A phenylalanine near the N-terminus of the target, a TetR family transcriptional regulator from Pediococcus claussenii, lay beneath the first helix of an 82-residue minibinder. Changes to this binder were tested in successive trials, each against the best design so far, called the template. All structures and effects on binding described here were computed, not measured.

Target sequence: MYSDKIFTIKADKRNAITNALLTEFSNYSLADSQVARIVKDANISRGAFYNYFKDLSEAYQYLYGLALKDIHSNITHNPTLSSVDFVNEVRSFLKSTEKSTYYHFIQMHYRYNESYVAKRVVPADSQNNIHWAQTVLSHEVIRDSLLQPSTTNDRLKQLSFVLEKLED

Starting binder sequence: MSEEEEKREQVNFLADYVIFQGKLLLRQYTFDIEAAEEAVERLERLIELAKEVGSPKSLIEDAEKVLEEVKERLKKAKEAAQ

Predicted complex (target, then binder):
């Protein structure tokens, strides 16, 4: 887990670093990203970068947290929602992401970088099959819709149909 | 911007981030005990700091509500894991 040091600096400097991270991770996978480009874009030293972040992975997780907050990721894993409400939250998440300044970063996230923020696999729990289906299916719908936006409506229809059948 | 206003902005920015992380933990199907323990520690420290720098009451109230909910879920999750 990263430290809170990035939050304790002046807002204009923090924003410059955040924007440099956004640019880097929107244009390069995490594996191909370079501290050198980030510090040049942010106008900071390499030493300053490592004072705020242990490594690129920590900087990535910082930006990912900001991106999720901005997009209002309310659709993730709410076990009490009906299927109709759940599908509407997935639709809303996709629309908010498309309008966000984080749009290209999130596309890169789903294309290349999911392993760097995943902390748990979906549990094998036969007592909550609807929530399992919501979790697994919504992830695939979100990923594939962001990577091929023209398919979004069809994928949301597939999700809705399957989830409604499971509630029957 | 004064030093006092700048410190408050920094605390408010961190508070918004930590509150959101707590809300995300509460909404996830899989409850991450280690992340939740860390969130409790951060929220407790953050609430004290937010009061000290004069953060909005609504922000402090949000943090306190999220803290209480995470603590409750954490207690239940630890009992289930034994």
């Amino acid at each position: 887990m990263y430290s809170d040091k990035i939050f304790t600096i002046k807002a204009d400097k923090r924003n410059a670093i955040t924007n440099a991270l956004l640019t880097e991770f929107s244009n390069y996978s995490l594996a191909d990203s370079q501290v050198a480009r980030i510090v040049k874009d942010a106008n900071i030293s390499r030493g300053a970068f490592y004072n705020y972040f242990k490594d690129l992975s920590e900087a990535y997780q910082y930006l990912y947290g900001l991106a999720l907050k901005d997009i209002h990721s309310n659709i993730t894993h709410n076990p009490t929602l009906s299927s109709v409400d759940f599908v509407n939250e997935v639709r809303s998440f996709l629309k908010s992401t498309e309008k966000s300044t984080y749009y290209h970063f999130i596309q890169m996230h789903y294309r290349y970088n999911e392993s760097y923020v995943a902390k748990r696999v979906v549990p094998a729990d036969s007592q909550n099959n609807i929530h399992w289906a919501q979790t697994v299916l919504s992830h695939e719908v979100i990923r594939d819709s962001l990577l091929q936006p023209s398919t979004t409506n069809d994928r949301l229809k597939q999700l809705s149909f399957v989830l409604e059948k499971l509630e029957d | 911007m004064s030093e006092e206003e700048e410190k408050r902005e920094q605390v408010n920015f961190l508070a918004d981030y930590v509150i959101f992380q707590g809300k995300l933990l509460l909404r996830q199907y899989t409850f991450d005990i280690e992340a939740a323990e860390e969130a409790v520690e951060r929220l407790e420290r953050l609430i004290e700091l937010a009061k000290e720098v004069g953060s909005p009451k609504s922000l402090i109230e949000d943090a306190e509500k999220v803290l209480e909910e995470v603590k409750e879920r954490l207690k239940k999750a630890k009992e289930a894991a034994q």

In the starting model, binder Phe13, Leu14 and Tyr17 surrounded that phenylalanine, target Phe7. One end of the same helix lay along target Thr8 to Lys10, while the loop following its other end reached toward target Pro123 and His131. From helix 2, binder Arg42 formed a salt bridge with target Asp4.

Trial 1 introduced D32E/I33F where the loop enters helix 2. Neither original residue had a steady contact with the target. The variant was predicted to bind more weakly. Glu32 only grazed target Ala118, Lys119 and Arg120, and Phe33 found no partner. Binder Arg27 and Thr30 gained contacts while Glu38 left target Met1, a mixed pattern that did not explain the decline.

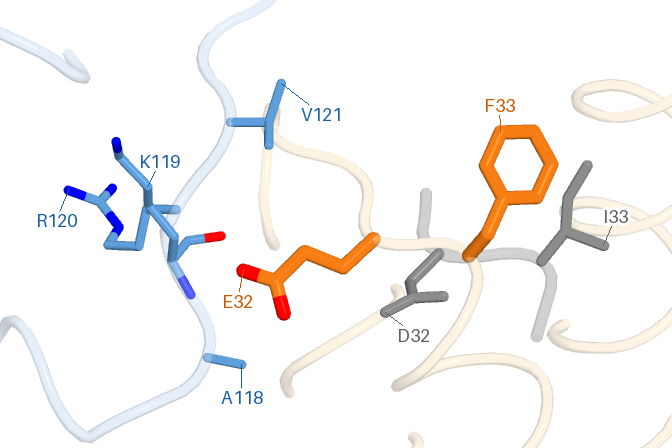
D32E/I33F near target Ala118 to Val121, with old side chains in gray, new ones in orange and target residues in blue. In every panel, a dashed line is a polar contact in that particular model; only those that persist from model to model count as bonds in the text.

Trial 2 combined Y17V/R27L in helix 1. Tyr17 had rested against target Phe7, Gly65 and Leu66, whereas Arg27 had only brushed the target loop from Thr76 to Pro79. Predicted binding was much worse. Val17 kept Phe7 alone, and Leu27 met target His77. Valine was probably too short to span the tyrosine's site, although the two changes were not separated.

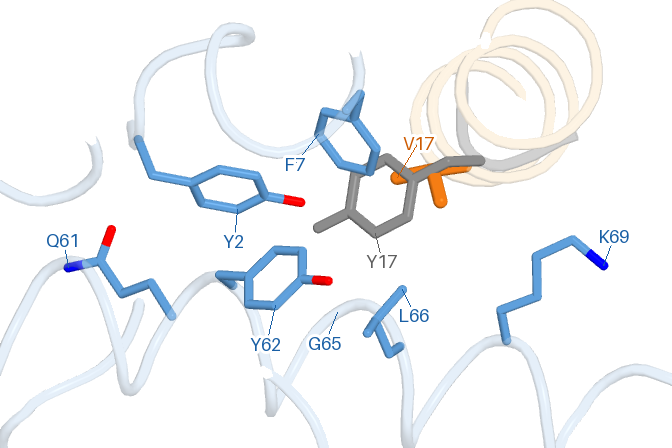
Y17V with target Phe7, Tyr62, Gly65 and Leu66.

In trial 3, E9Y replaced a helix 1 glutamate that formed a salt bridge with target Arg14. This design was a poorer predicted binder. Tyr9 lay against target Ala11, and binder Phe13 lost touch with target Leu66. A small nonpolar contact apparently did not make up for the charge pair.

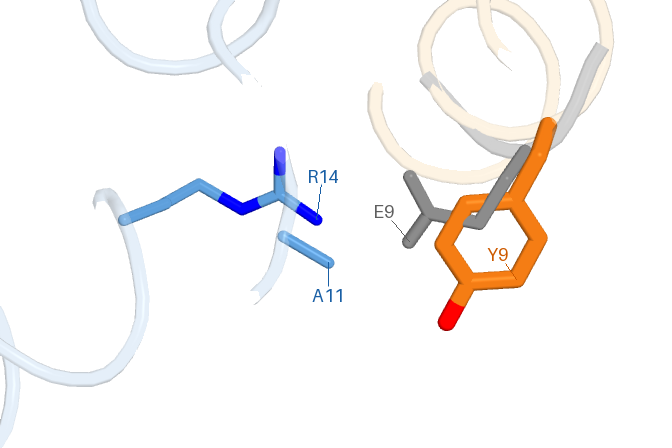
E9Y with target Ala11 and Arg14.

Trial 4 tested K65E, a charge reversal at a helix 3 residue then lacking any steady target contact. Predicted binding was essentially unchanged, and the lysine was kept. Glu65 touched target His77 while binder Glu38 lost Met1, and neither shift appeared to matter much.

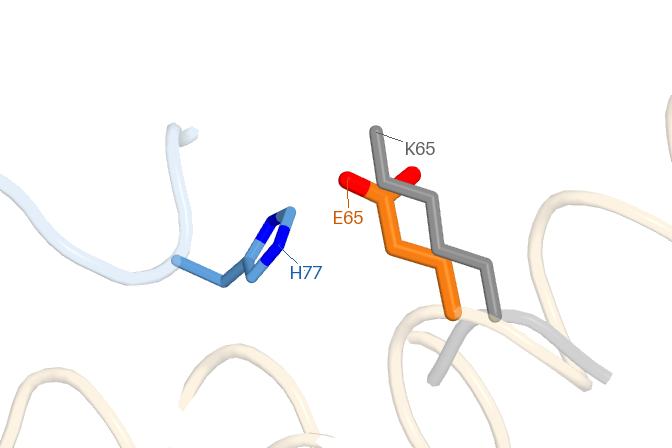
K65E with target His77.

Trial 5 paired L14R/Q28R. Leu14, in helix 1, had lain against target Asp4 and Phe7, and Gln28, in the loop, had no lasting partner. The pair was predicted to improve binding and became the template. Binder Arg14 preserved both contacts and added a salt bridge to Asp4, while Arg28 stayed clear of the target. Elsewhere, binder Tyr17 reached target Tyr62, Tyr29 reached Val122, and Thr30 hydrogen-bonded to the Val121 backbone. A polar side chain plausibly suited the acidic neighbor better than leucine, but neither change was tested alone.

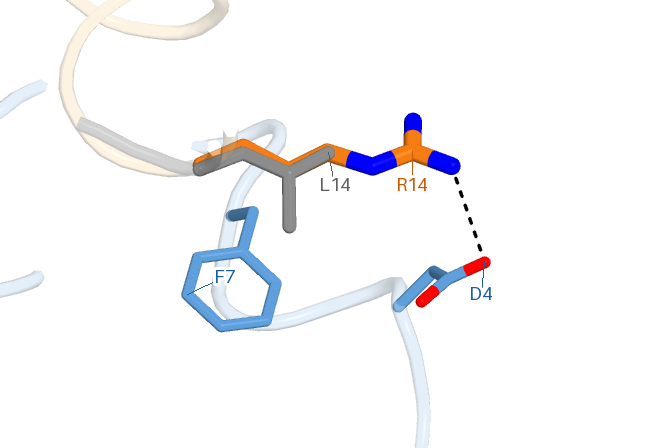
L14R with target Asp4 and Phe7.

Trial 6 made the changes Y17M/R42K. In the new template, Tyr17 contacted target Tyr2, Phe7, Tyr62, Gly65 and Leu66 and hydrogen-bonded to the Tyr62 backbone. Arg42 paired with target Asp4 and engaged Tyr2 through both packing and a backbone hydrogen bond. The variant was predicted to bind worse. Met17 retained Phe7, Gly65 and Leu66 but lost both tyrosines, and Lys42 merely skimmed Met1. Either loss could have been responsible, since methionine lacks the ring and hydroxyl, and lysine the broad hydrogen-bonding guanidinium group.

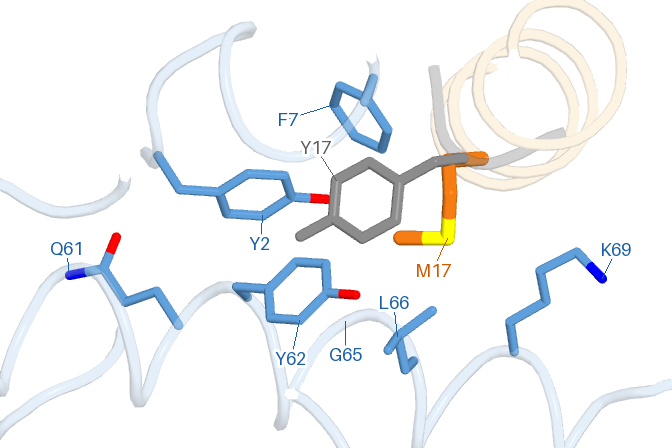
Y17M with target Tyr2, Phe7, Tyr62, Gly65 and Leu66.

In trial 7, R14H replaced the binder arginine that touched target Phe7 and formed a salt bridge with Asp4. The resulting design was predicted to bind more tightly and was carried forward as the template. His14 stayed against both residues without the salt bridge, and binder Arg42 now packed against Asp4 as well as pairing with it. A positive charge at position 14 thus seemed unnecessary. A compact polar ring may have fitted beside Phe7 while leaving Arg42 more room.

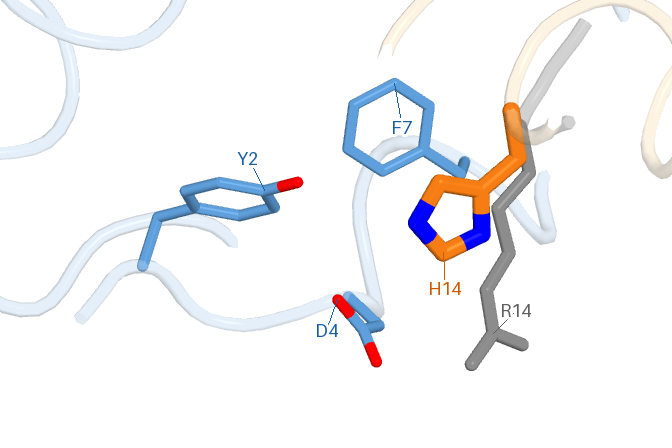
R14H with target Tyr2, Asp4 and Phe7.

Trial 8 examined F13I/L24F in helix 1. Phe13 had been nestled among target Phe7, Arg14 and Leu66, and Leu24 had made only glancing contact with Leu68 and Ile75. Together the changes were predicted to impair binding. Phe24 settled against Leu68 and Ile75, but Ile13 reached only Phe7. Binder Glu9 also lost its salt bridge, Glu6 its hydrogen bond to the target Ala11 backbone, and Gln10 its packing against Ile9. Removing the ring at position 13 may have loosened this end of the helix by more than Phe24 could offset.

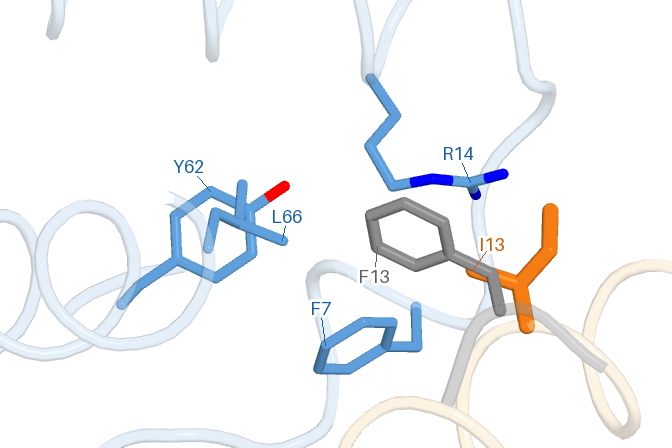
F13I with target Phe7, Arg14, Tyr62 and Leu66.

Trial 9 changed a single residue, Y17E. The tyrosine spanned target Tyr2, Phe7, Gly65 and Leu66, also lay against Tyr62, and had hydrogen bonds to the backbone of Gln61 and Tyr62. This variant was a far poorer predicted binder. Glu17 touched only Phe7, and binder Arg42 no longer packed against Tyr2. A carboxylate was probably ill suited to these largely nonpolar surroundings. Like valine and methionine, glutamate also failed to reproduce the tyrosine's reach and backbone hydrogen bonding.

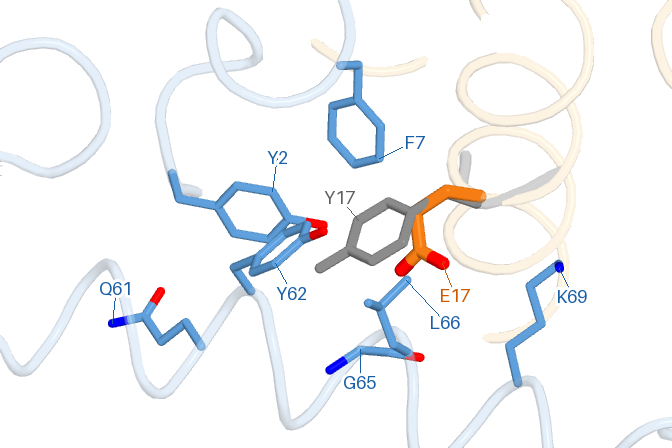
Y17E with target Tyr2, Phe7, Gln61, Tyr62, Gly65 and Leu66.

Trial 10 exchanged aromatic residues through F20W/Y29F. Phe20, in helix 1, had covered target Leu68, Lys69, His72 and Ile75. Tyr29, in the loop, had touched Val122, Pro123 and His131 and hydrogen-bonded to Ser126. The variant was predicted to bind about as well as the template, which was retained. Trp20 shifted to target Lys69, His72 and Ser73, while Phe29 gave up Pro123 and Ser126 but gained Trp132 and Thr135. Both sites may accept different rings, though opposing effects could have cancelled.

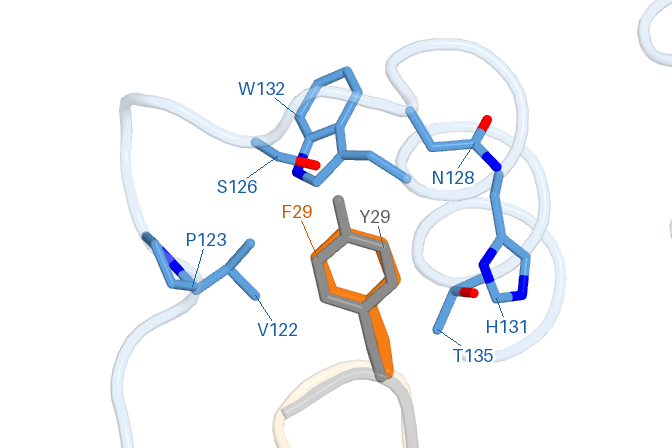
Y29F with target Val122, Pro123, Ser126, His131, Trp132 and Thr135.

In trial 11, T30V removed a loop hydroxyl at a residue hydrogen-bonded to the backbone of target Val121. There was no appreciable change in predicted binding, and threonine stayed. Val30 leaned against target Arg120 and Pro123, and binder Asp32 formed a salt bridge with Arg120. These gains may have balanced the lost hydrogen bond.

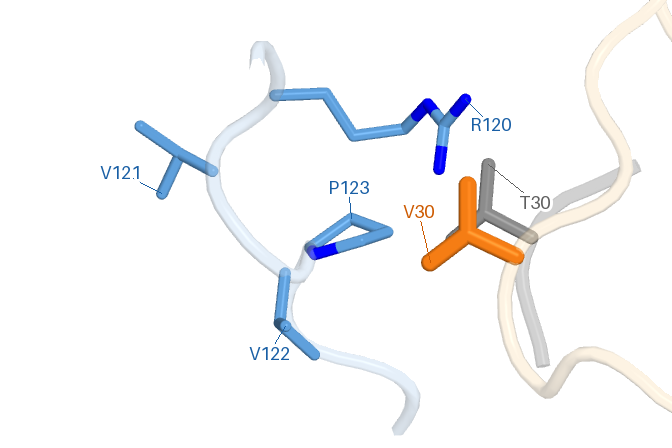
T30V with target Arg120, Val121, Val122 and Pro123.

Trial 12 applied R45K to a helix 2 arginine that, like Arg42, formed a salt bridge with target Asp4. Predicted binding remained comparable, so the template stood. Lys45 made no steady contact with the target. With Arg42 still paired to Asp4, the additional bridge seemed to contribute little.

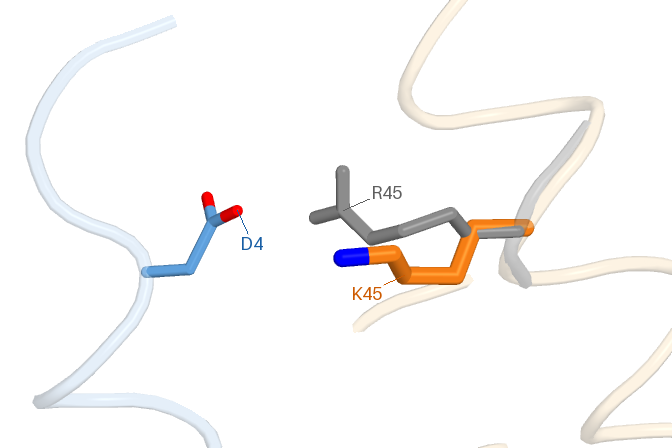
R45K with target Asp4.

Trial 13 combined Q10H/E38M. Gln10, in helix 1, had lain along target Thr8 and Ile9 and hydrogen-bonded to the Ile9 backbone, while Glu38, in helix 2, had touched Met1. The design was predicted to bind much more weakly. Both replacements nevertheless kept those contacts. Binder Glu6 lost its hydrogen bond to target Ala11 and Arg42 its packing against Asp4, but these losses did not readily account for so large a drop, and it could not be assigned to either change.

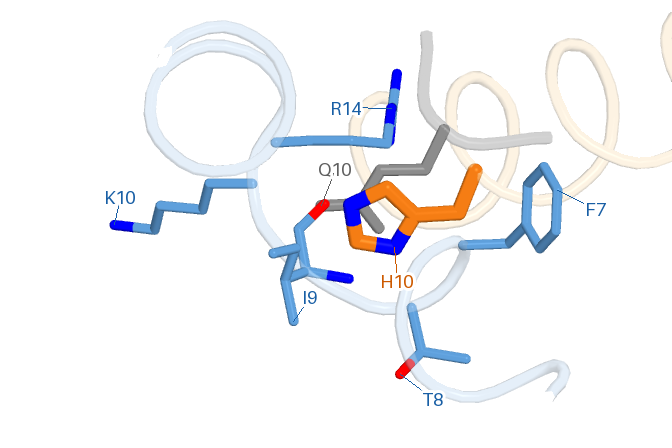
Q10H with target Thr8, Ile9 and Lys10.

In trial 14, R27T shortened an arginine at the end of helix 1. In this template it touched target Ile75, hydrogen-bonded to the backbone of Thr76 and Asn78, and paired with Glu89. The variant was predicted to bind with similar strength and was not adopted. Thr27 only brushed Thr76 and His77, and binder Lys23 and Lys65 both lost His77. The arginine's polar network apparently added little, perhaps because water competes well for such interactions at the edge of an interface.

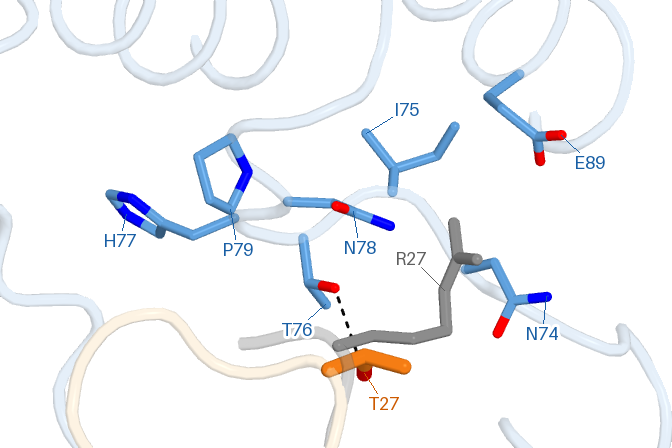
R27T with target Ile75, Thr76, His77, Asn78 and Glu89.

Trial 15 tested E69K in helix 3, where the glutamate lay against target His77 and hydrogen-bonded to it. The change was predicted neither to improve nor to impair binding noticeably, and the template was kept. Binder Lys69 had no steady partner, and Lys65 also left His77. As in the preceding trial, contact with this histidine appeared dispensable.

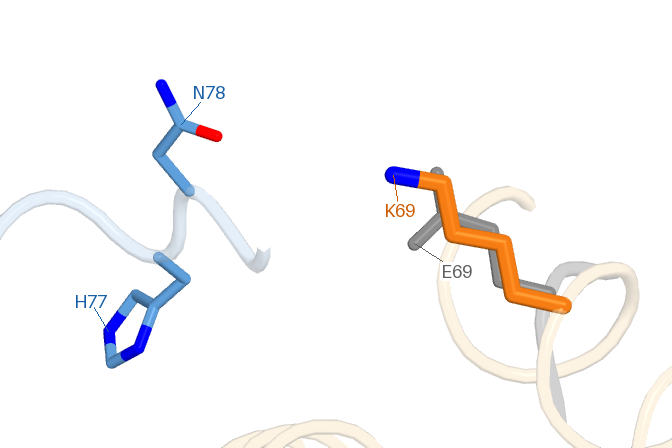
E69K with target His77 and Asn78.

Trial 16 introduced F13E/L24V, replacing the ring held among target Phe7, Arg14 and Leu66 and the leucine that grazed Leu68 and Ile75. Binding was predicted to be far worse. Glu13 formed a salt bridge with target Arg14 but lost the nonpolar contacts, and Val24 fell short of the target. Binder Glu9 lost its own bridge to Arg14, Glu6 its bond to Ala11, and Gln10 its contact with Thr8. The new charge pair seemed only to displace an existing one at the cost of aromatic packing, although L24V may have contributed.

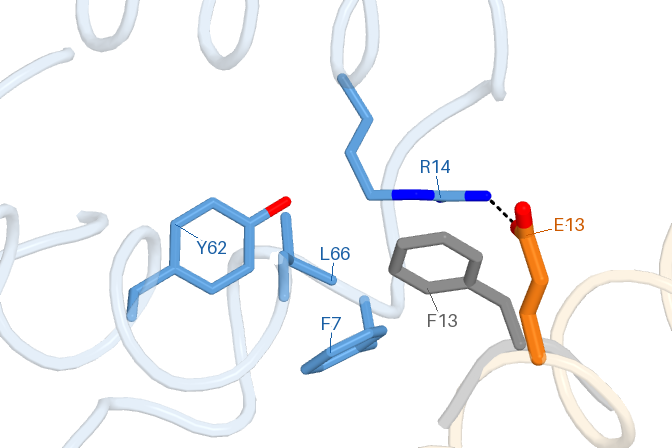
F13E with target Phe7, Arg14, Tyr62 and Leu66.

Trial 17 made the changes Q10Y/R42H. Gln10 had engaged target Thr8 and Ile9, including the Ile9 backbone, and Arg42 had contacted Met1, Tyr2 and Asp4. This design was a much poorer predicted binder. Tyr10 touched Ile9 and Lys10 without the hydrogen bond, and His42 kept only its packing against Tyr2, losing the backbone bond and the Asp4 salt bridge. New hydrogen bonds from binder His14 to Tyr2 and from Glu38 to the Met1 backbone evidently did not compensate. Rings may fit poorly at position 10, and histidine probably lacked arginine's reach and charge, but the two effects were not separated.

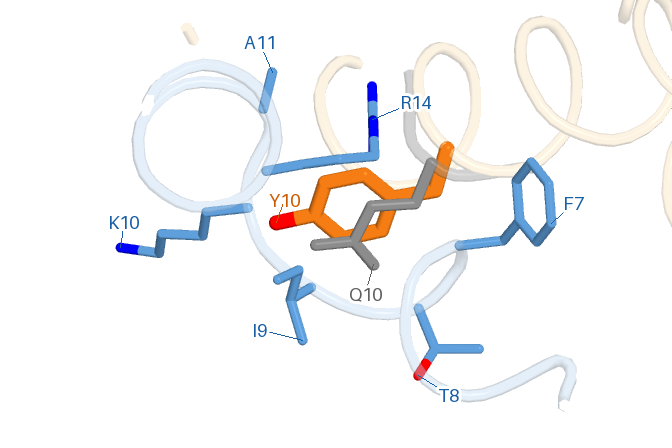
Q10Y with target Thr8, Ile9, Lys10 and Ala11.

The best design overall was the template from trial 7, which differed from the start by L14H/Q28R. It was predicted to bind far more tightly than the starting design, and its interface was modelled with confidence.

Final binder sequence: MSEEEEKREQVNFHADYVIFQGKLLLRRYTFDIEAAEEAVERLERLIELAKEVGSPKSLIEDAEKVLEEVKERLKKAKEAAQ

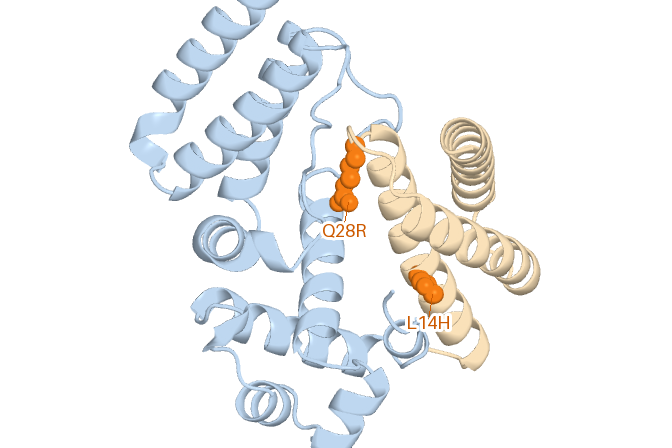
The final complex, with the target in pale blue, the binder in pale orange and the side chains changed by L14H/Q28R as orange spheres.

Overall, the predictions favored a binder that enclosed target Phe7 with rings from helix 1. The clearest preferences were for tyrosine at binder position 17, reaching the backbone of target Gln61 and Tyr62, and for histidine over arginine at position 14, beside target Asp4. Glutamate at position 9, paired with target Arg14, was preferred to tyrosine. Evidence from paired changes also supported phenylalanine at 13, glutamine at 10 along the target Ile9 backbone, and arginine at 42 against target Tyr2 and Asp4.

The predictions were more tolerant at binder positions 27, 30, 45, 65 and 69, and accepted alternative aromatics at 20 and 29 when these were changed together. Contacts around target His77 offered little predicted benefit. The designs to avoid were those with smaller or acidic residues at 13 or 17, a ring at 10, or a shorter replacement for Arg42. Above all, the predictions favored preserving the aromatic packing around target Phe7 and the polar contacts beside it over adding salt bridges.